Q: The target is a DUF4430 domain-containing protein from Stomoxyini: MGYVYECSFICSIIIIMSQSRVLSCGRLLLLGLLITHLINNAHPTNEAKNSEIVAYAYTIWIGSNVTEELTILLNSPVNTNFYDAMIQAAELDSRFAFEAKDTPLGHYITSISGIKEDVKKNVYWLIYCLPDHPDPNQKPGEELMSPVGVDFLIVKNGAHYLFWYRDVDLSKGAH

The starting binder is a nanobody, numbered sequentially rather than by an antibody scheme: QVQLQESGGGLVQPGGSLRLSCAASGTVFSSFLMGWYRQAPGKERELVASINLAGDSNYAESVEGRFTISRDNVKNTLYLQMNSLKPEDTAMYYCRDILSTSWGQGTQVTVSS

Computed backbone of the complex, before any changes:
Amino acid sequence: MGYVYECSFICSIIIIMSQSRVLSCGRLLLLGLLITHLINNAHPTNEAKNSEIVAYAYTIWIGSNVTEELTILLNSPVNTNFYDAMIQAAELDSRFAFEAKDTPLGHYITSISGIKEDVKKNVYWLIYCLPDHPDPNQKPGEELMSPVGVDFLIVKNGAHYLFWYRDVDLSKGAH
Amino acid sequence: QVQLQESGGGLVQPGGSLRLSCAASGTVFSSFLMGWYRQAPGKERELVASINLAGDSNYAESVEGRFTISRDNVKNTLYLQMNSLKPEDTAMYYCRDILSTSWGQGTQVTVSS
Repeated sequence: MGYVYECSFICSIIIIMSQSRVLSCGRLLLLGLLITHLINNAHPTNEAKNSEIVAYAYTIWIGSNVTEELTILLNSPVNTNFYDAMIQAAELDSRFAFEAKDTPLGHYITSISGIKEDVKKNVYWLIYCLPDHPDPNQKPGEELMSPVGVDFLIVKNGAHYLFWYRDVDLSKGAH
Repeated sequence: QVQLQESGGGLVQPGGSLRLSCAASGTVFSSFLMGWYRQAPGKERELVASINLAGDSNYAESVEGRFTISRDNVKNTLYLQMNSLKPEDTAMYYCRDILSTSWGQGTQVTVSS
């Protein structure tokens, strides 16, 4: 049973509220529009959730022995998916640039930081949802891998996300 | 969780062909890396072929050039086309979401004259 947080509303209400000078072409705005506008925009309370910001960490690990680590701290609107978080990271720091393929199941990440998956050697980019900053001396197990792809992984406040470029043991559990 | 259902096994003569299917249902991410395994009597289960979400595949040496793994991401179905079958290909064949503990129940392939 996947649990996805509800979509949040856009921040256009903040723009309206920040424009304390209602334009003069709305000369009738002074009549009842002030109160009606507030009441008719009562939906902003449902949509104010979209103006909330979450802060989280996004870490990249290179190699099964973690020869390189990069971390970026991100702030995003609530209900941002991780694919959009990756776009934000790449805009802020070019070391987080990535490549993806579109598939019917969502975006498949094939390269991060210029490092492509190596299918012949079974080395892939794997995404993890962690309670704390990843520790190379306590590498996460498969139970901490994201249960969903980047399009369906909603970032949460205080969370730590790890993309780890590592080999995958295809013989595990084959007995 | 991914639920897996194999089909398409059977009895075939040496040199023949079979196409195995595996219907998968479950979370999108759990289908990231899929594989076919086989287990002959008295032997350990071994990887036959694997395929990622983008369609890139790997094969065991014993089947390369004869078997083709493929996937239909719209139907979420995994296939194994098995050509030029040999008696040593006789085994129970299983599909798997490799990064999970999910296995199918298997489908028997028997190659004998």

A: All the structures here, and every gain, loss or tie in binding, are computational estimates rather than measurements.

Q: The first variant changes the binder's alanine 54 to glycine and isoleucine 98 to valine. Ala54, in CDR2, rests on the target's Tyr108, and Ile98, in CDR3, on its Leu170. What is the predicted consequence for binding?

A: Enhanced binding, so this becomes the baseline. The Gly54 backbone hydrogen-bonds to the target's Lys101, and Val98 still meets Leu170. The binder's Leu33 also reaches Leu170, and its Leu99 reaches the target's Glu142. Smaller side chains may let the loops settle closer, though neither mutation can be credited alone.

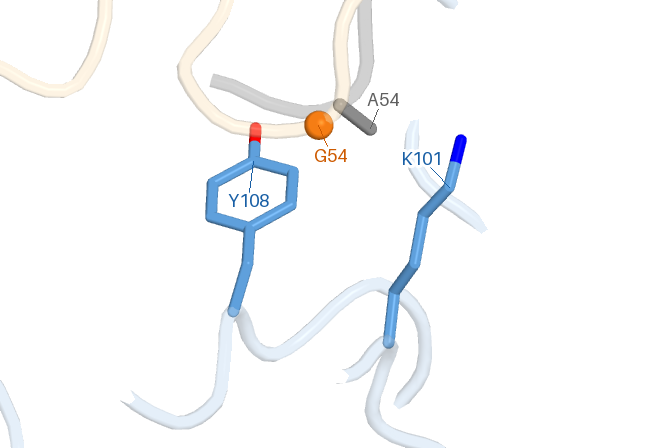
Alanine 54 to glycine near the target's Lys101 and Tyr108, with the old side chain gray, the new residue orange and target residues blue. In every panel, a dashed line is a polar contact in that particular model; the discussion ignores those that don't recur across predictions.

Q: Take phenylalanine 29 to valine, glycine 54 to aspartate, serine 57 to glutamine and leucine 99 to valine. Phe29 has no stable contact, Gly54 bonds to the target's Lys101, Ser57 grazes its Val119, and Leu99 lies against its Glu142 and Met145. Is predicted binding lower or higher?

A: Much lower. Asp54 forms a salt bridge with Lys101 and Val29 meets the target's Val148, but the binder shifts and Val99 loses Glu142. Shortening residue 99 may cost more than the new contacts repay.

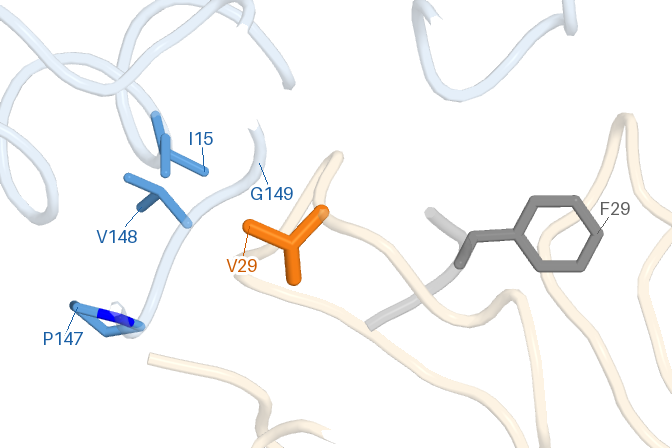
Phenylalanine 29 to valine near the target's Pro147, Val148 and Gly149, with the old binder overlaid on the new pose.

Q: Leu99 still contacts the target's Glu142 and Met145. True or false: leucine 99 to phenylalanine would cost some binding.

A: False; it is predicted to gain binding, and Phe99 joins the baseline. The ring keeps both contacts and adds the target's Leu126 and Val168, probably filling a largely hydrophobic patch that leucine only partly covers.

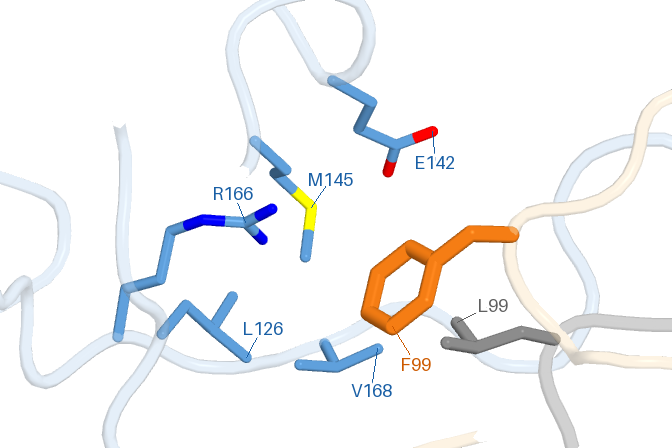
Leucine 99 to phenylalanine among the target's Leu126, Glu142, Met145 and Val168.

Q: In CDR1, Phe29 has no steady partner, while Leu33 sits against the target's Tyr124 and Leu170. Would phenylalanine 29 to glutamate with leucine 33 to proline beat the baseline?

A: Probably not; it is predicted to fall far short. Glu29 only skims the target, Pro33 loses Leu170, and the binder's Phe32 leaves the target's Tyr108 and Tyr124. Proline restricts the backbone and may distort the loop.

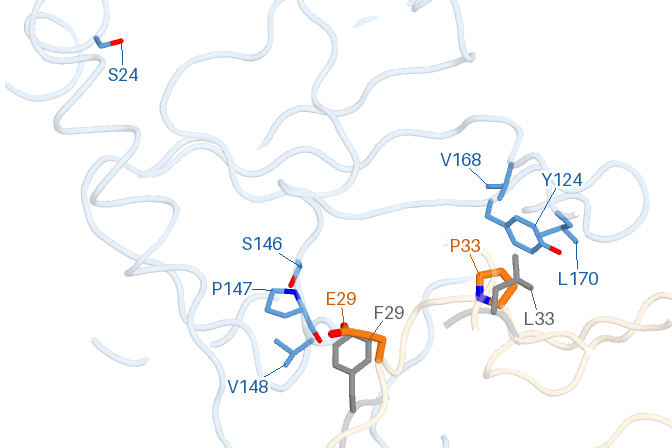
Phenylalanine 29 to glutamate and leucine 33 to proline, with the target's Tyr124, Pro147, Val148 and Leu170.

Q: Consider phenylalanine 32 to isoleucine, leucine 33 to methionine, serine 50 to leucine and asparagine 58 to tyrosine. On the target, Phe32 covers Tyr108, Tyr124 and Leu126, Leu33 meets Tyr124 and Leu170, Ser50 brushes Asn122 and Leu170, and Asn58 hydrogen-bonds to the backbone of Val119 and Lys120. What is the expected outcome?

A: Likely much impaired. No reliable binding arrangement emerges, so there are no new contacts to interpret. Giving up both an aromatic ring and a hydrogen-bonding amide is a plausible cause.

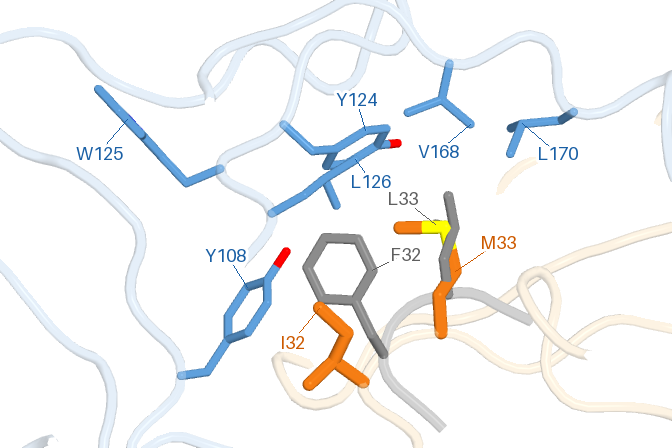
Phenylalanine 32 to isoleucine and leucine 33 to methionine, with the target's Tyr108, Tyr124, Leu126 and Leu170.

Q: What about phenylalanine 29 to tyrosine, asparagine 52 to threonine, glycine 54 to alanine and aspartate 56 to glycine? Phe29 remains free. Asn52 hydrogen-bonds to the target's Tyr108 and Glu117, and Gly54 now just grazes its Lys101 and Tyr108. Asp56 touches its Val119 and pairs with Lys101, but lies near Glu117. Summarise the effect.

A: Enhanced binding is predicted, and all four mutations carry forward. Thr52 nestles against the target's Tyr108 and Tyr124, Ala54 against Lys101 and Tyr108, and the binder's Ser30 picks up the target's Leu105. Tyr29 stays free and Gly56 makes little contact. Closer packing and less repulsion from Glu117 may together outweigh the lost polar bonds.

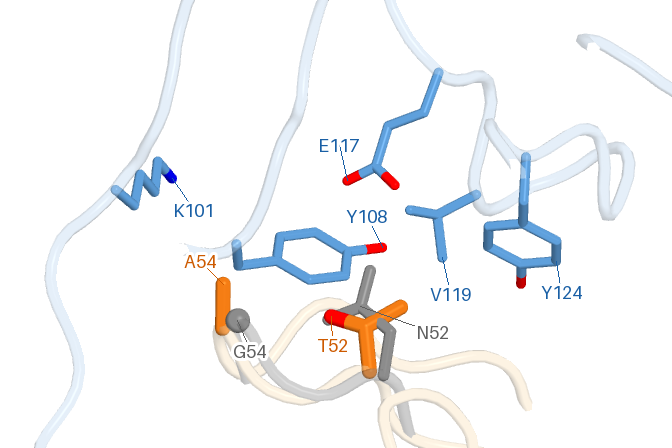
Asparagine 52 to threonine and glycine 54 to alanine, near the target's Lys101, Tyr108, Glu117 and Tyr124.

Q: Phe32 now rests on the target's Tyr108 and Leu126, and Ser57 grazes its Val119. Is binding lower or higher after phenylalanine 32 to serine and serine 57 to phenylalanine?

A: Lower, by prediction. Ser32 hardly reaches Tyr108 and loses Leu126. The Phe57 backbone bonds to the target's Lys120, but that apparently cannot replace a ring on a hydrophobic surface.

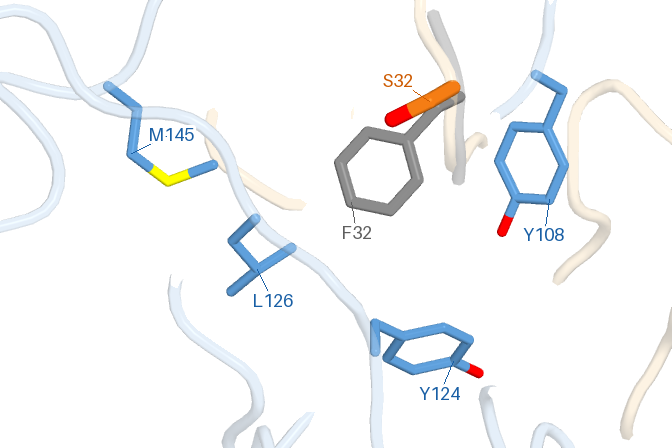
Phenylalanine 32 to serine beside the target's Tyr108, Tyr124 and Leu126.

Q: Ala54 touches the target's Lys101 and Tyr108, and Arg96 in CDR3 hydrogen-bonds to its Lys172 backbone. True or false: alanine 54 to tyrosine with arginine 96 to tryptophan would cost binding.

A: True, a large loss is predicted. Tyr54 adds the target's Thr110 and a hydrogen bond to Glu117, and Trp96 finds Leu170. However, the Lys172 bond disappears and the binder shifts, its Tyr37 and Glu44 leaving the target's Ala174 and His175. The bulky rings may push it out of place.

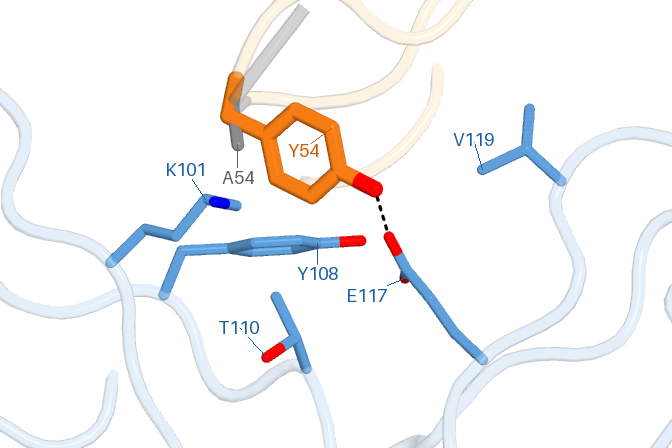
Alanine 54 to tyrosine among the target's Lys101, Tyr108, Thr110 and Glu117.

Q: Suppose we combine phenylalanine 32 to tyrosine, serine 50 to alanine, threonine 52 to arginine and phenylalanine 99 to leucine. On the target, Phe32 contacts Tyr108 and Leu126, Ser50 brushes Asn122 and Leu170, Thr52 meets Tyr108 and Tyr124, and Phe99 spans Leu126, Glu142, Met145 and Val168. Would this beat the baseline?

A: Probably not; it is expected to fall far short, with no dependable pose. Leu99 undoes an earlier gain, and arginine may be too long to fit beside the target's two tyrosines.

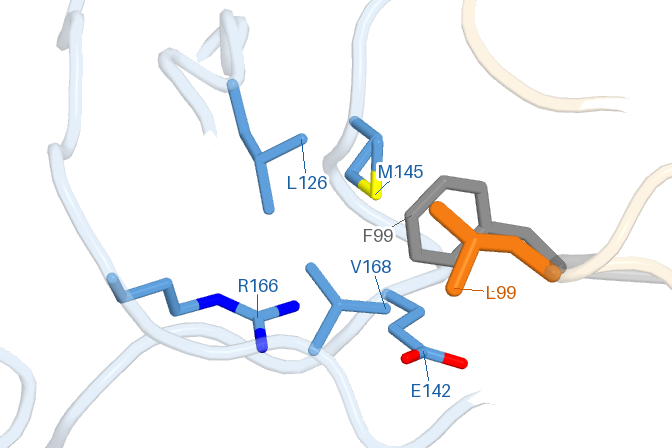
Phenylalanine 99 to leucine, overlaid on the earlier pose near the target's Leu126, Glu142, Met145 and Val168.

Q: Report the expected outcome of serine 30 to alanine, threonine 52 to glycine, glycine 56 to methionine and phenylalanine 99 to tryptophan. Ser30 touches the target's Leu105, Thr52 its Tyr108 and Tyr124, Gly56 faintly its Val119, and Phe99 the patch around its Met145.

A: Likely far weaker, and the modelled placement is too uncertain to show why. Tryptophan may overfill the patch, or two glycine swaps may reshape CDR2.

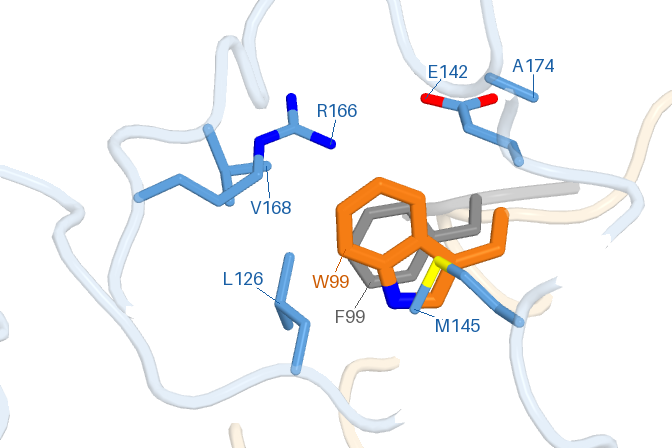
Phenylalanine 99 to tryptophan, with the target's Leu126, Glu142, Met145 and Val168.

Q: Ser50 lightly touches the target's Asn122 and Leu170, and Thr52 lies on its Tyr108 and Tyr124. What follows from serine 50 to aspartate with threonine 52 to aspartate?

A: Essentially unaltered predicted binding, and the baseline stays. Asp50 rests on Leu170, while Asp52 keeps Tyr108, loses Tyr124 and sits near the target's negatively charged Glu117. Other contacts also fade, so the structure does not explain the tie.

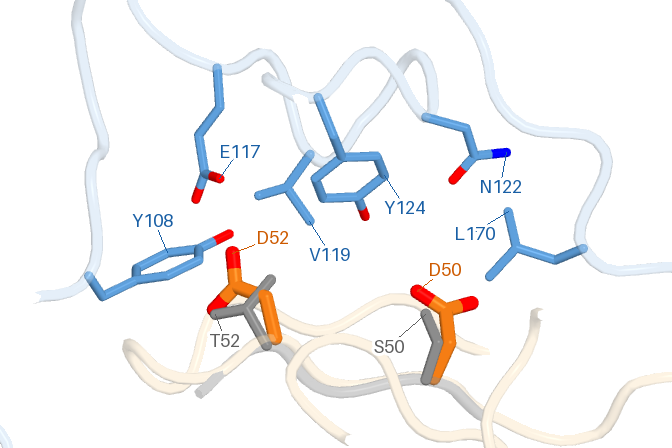
Serine 50 to aspartate and threonine 52 to aspartate, near the target's Tyr108, Glu117, Tyr124 and Leu170.

Q: Now take serine 30 to arginine, phenylalanine 32 to isoleucine, leucine 33 to phenylalanine and glycine 56 to isoleucine. On the target, Ser30 meets Leu105, Phe32 meets Tyr108 and Leu126, Leu33 meets Tyr124 and Leu170, and Gly56 skims Val119. Lower or higher?

A: Far lower in the prediction, which yields no trustworthy complex. Three side chains grow while position 32 loses its ring, so a poor fit is plausible, but no single cause stands out.

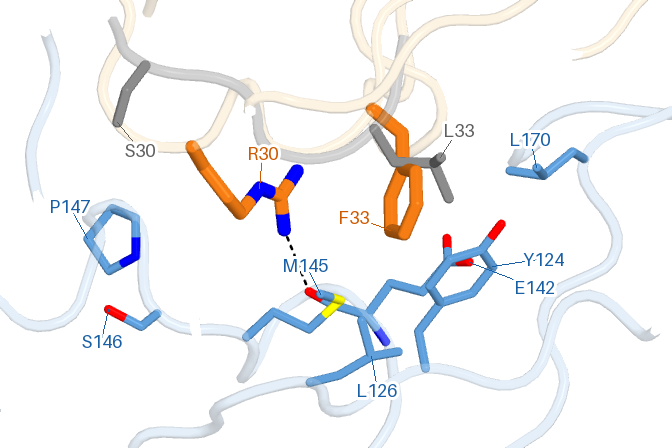
Leucine 33 to phenylalanine and serine 30 to arginine, with the target's Tyr124, Leu126, Met145 and Leu170.

Q: Leu53 contacts the target's Leu105 and Tyr108. Asn58 hydrogen-bonds to the target's Asn122 and the backbone of its Val119 and Lys120. True or false: leucine 53 to isoleucine with asparagine 58 to tyrosine would cost binding.

A: True, and the computed loss is large. Ile53 and the binder's Ser30 both lose Leu105, while Tyr58 merely brushes Val119 and Lys120. A ring probably cannot reproduce the compact amide's hydrogen bonds.

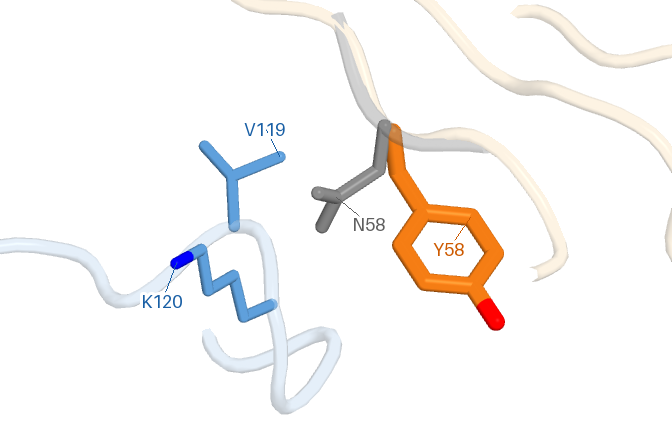
Asparagine 58 to tyrosine by the target's Val119 and Lys120, with the old binder overlaid on the new pose.

Q: Ser50 grazes the target's Asn122 and Leu170, and Arg96 bonds to its Lys172 backbone. Would serine 50 to tyrosine with arginine 96 to lysine beat the baseline?

A: Probably not; it is predicted to fall short. Tyr50 hydrogen-bonds to the target's Asn122 and Val119 backbone, but the binder's Asn58 loses Val119, so one contact seems to displace another. Lys96 finds no steady partner, suggesting that arginine's reach and bonding geometry matter beyond its charge.

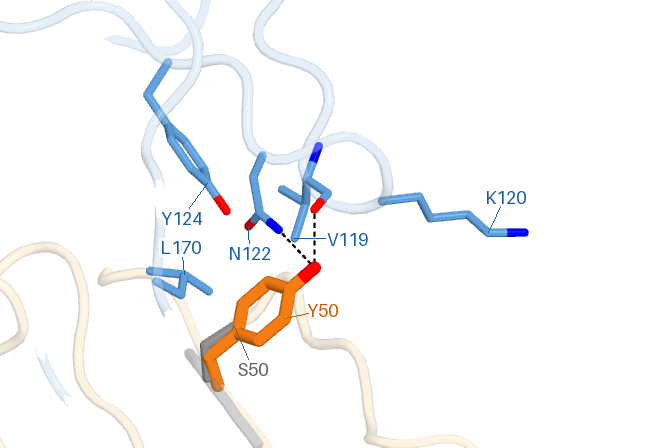
Serine 50 to tyrosine among the target's Val119, Asn122 and Leu170.

Q: Ser30 touches the target's Leu105, and Ser57 skims its Val119. What is expected of serine 30 to aspartate with serine 57 to asparagine?

A: Binding likely comparable to the baseline, which is kept. Asp30 trades Leu105 for the target's Val148 and a hydrogen bond to its Gly149 backbone, and the Asn57 backbone bonds to its Lys120. These exchanges appear to balance out.

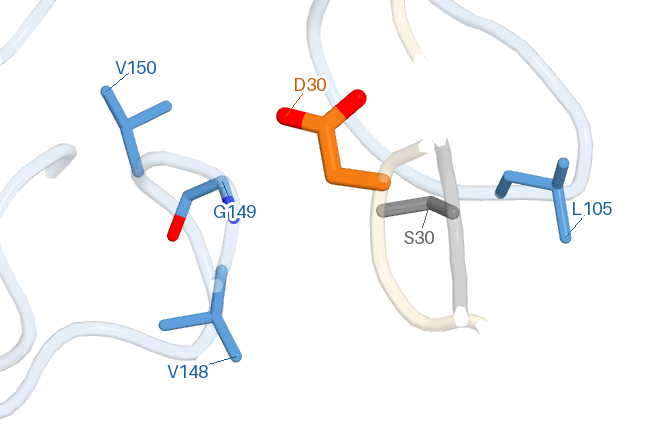
Serine 30 to aspartate near the target's Leu105, Val148 and Gly149.

Q: Which design is best overall?

A: The sixth variant, predicted to bind far better than the start, with a confidently modelled interface. It carries phenylalanine 29 to tyrosine, asparagine 52 to threonine, aspartate 56 to glycine, isoleucine 98 to valine and leucine 99 to phenylalanine: QVQLQESGGGLVQPGGSLRLSCAASGTVYSSFLMGWYRQAPGKERELVASITLAGGSNYAESVEGRFTISRDNVKNTLYLQMNSLKPEDTAMYYCRDVFSTSWGQGTQVTVSS

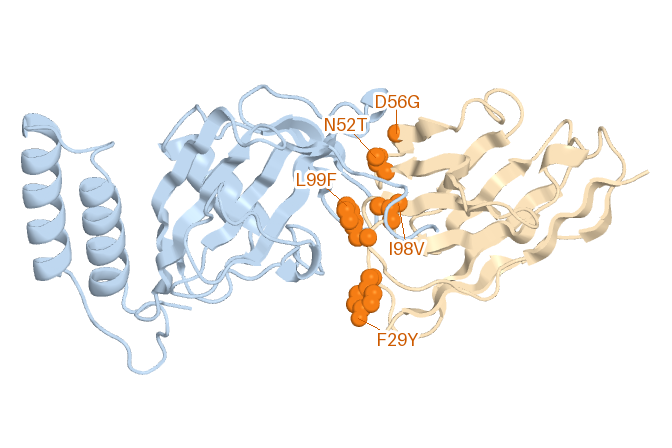
The final complex, with the target pale blue, the binder pale orange and side chains that differ from the start as orange spheres.

Q: What does this target want from a binder?

A: The predictions favor well-fitted hydrophobic side chains. The clearest case, and the only mutation tested alone, is the binder's Phe99 against the target's Leu126, Met145 and Val168. Phe32, Leu33, Leu53 and Val98 extend that packing over the target's Leu105, Tyr108, Tyr124 and Leu170, with small residues favored at binder positions 52, 54 and 56.

They also favor keeping the binder's Asn58 and Arg96, which hydrogen-bond to the target's backbone, and framework residues Tyr37, Glu44, Arg45 and Trp103, which hold the target's C-terminal tail. Binder positions 30 and 57 appear to accept small polar substitutes.

Although the evidence comes from combined mutations, the predictions argue against replacing the binder's Phe32 or Leu33, crowding CDR2 with bulky side chains, or gaining a contact at the cost of the existing pose.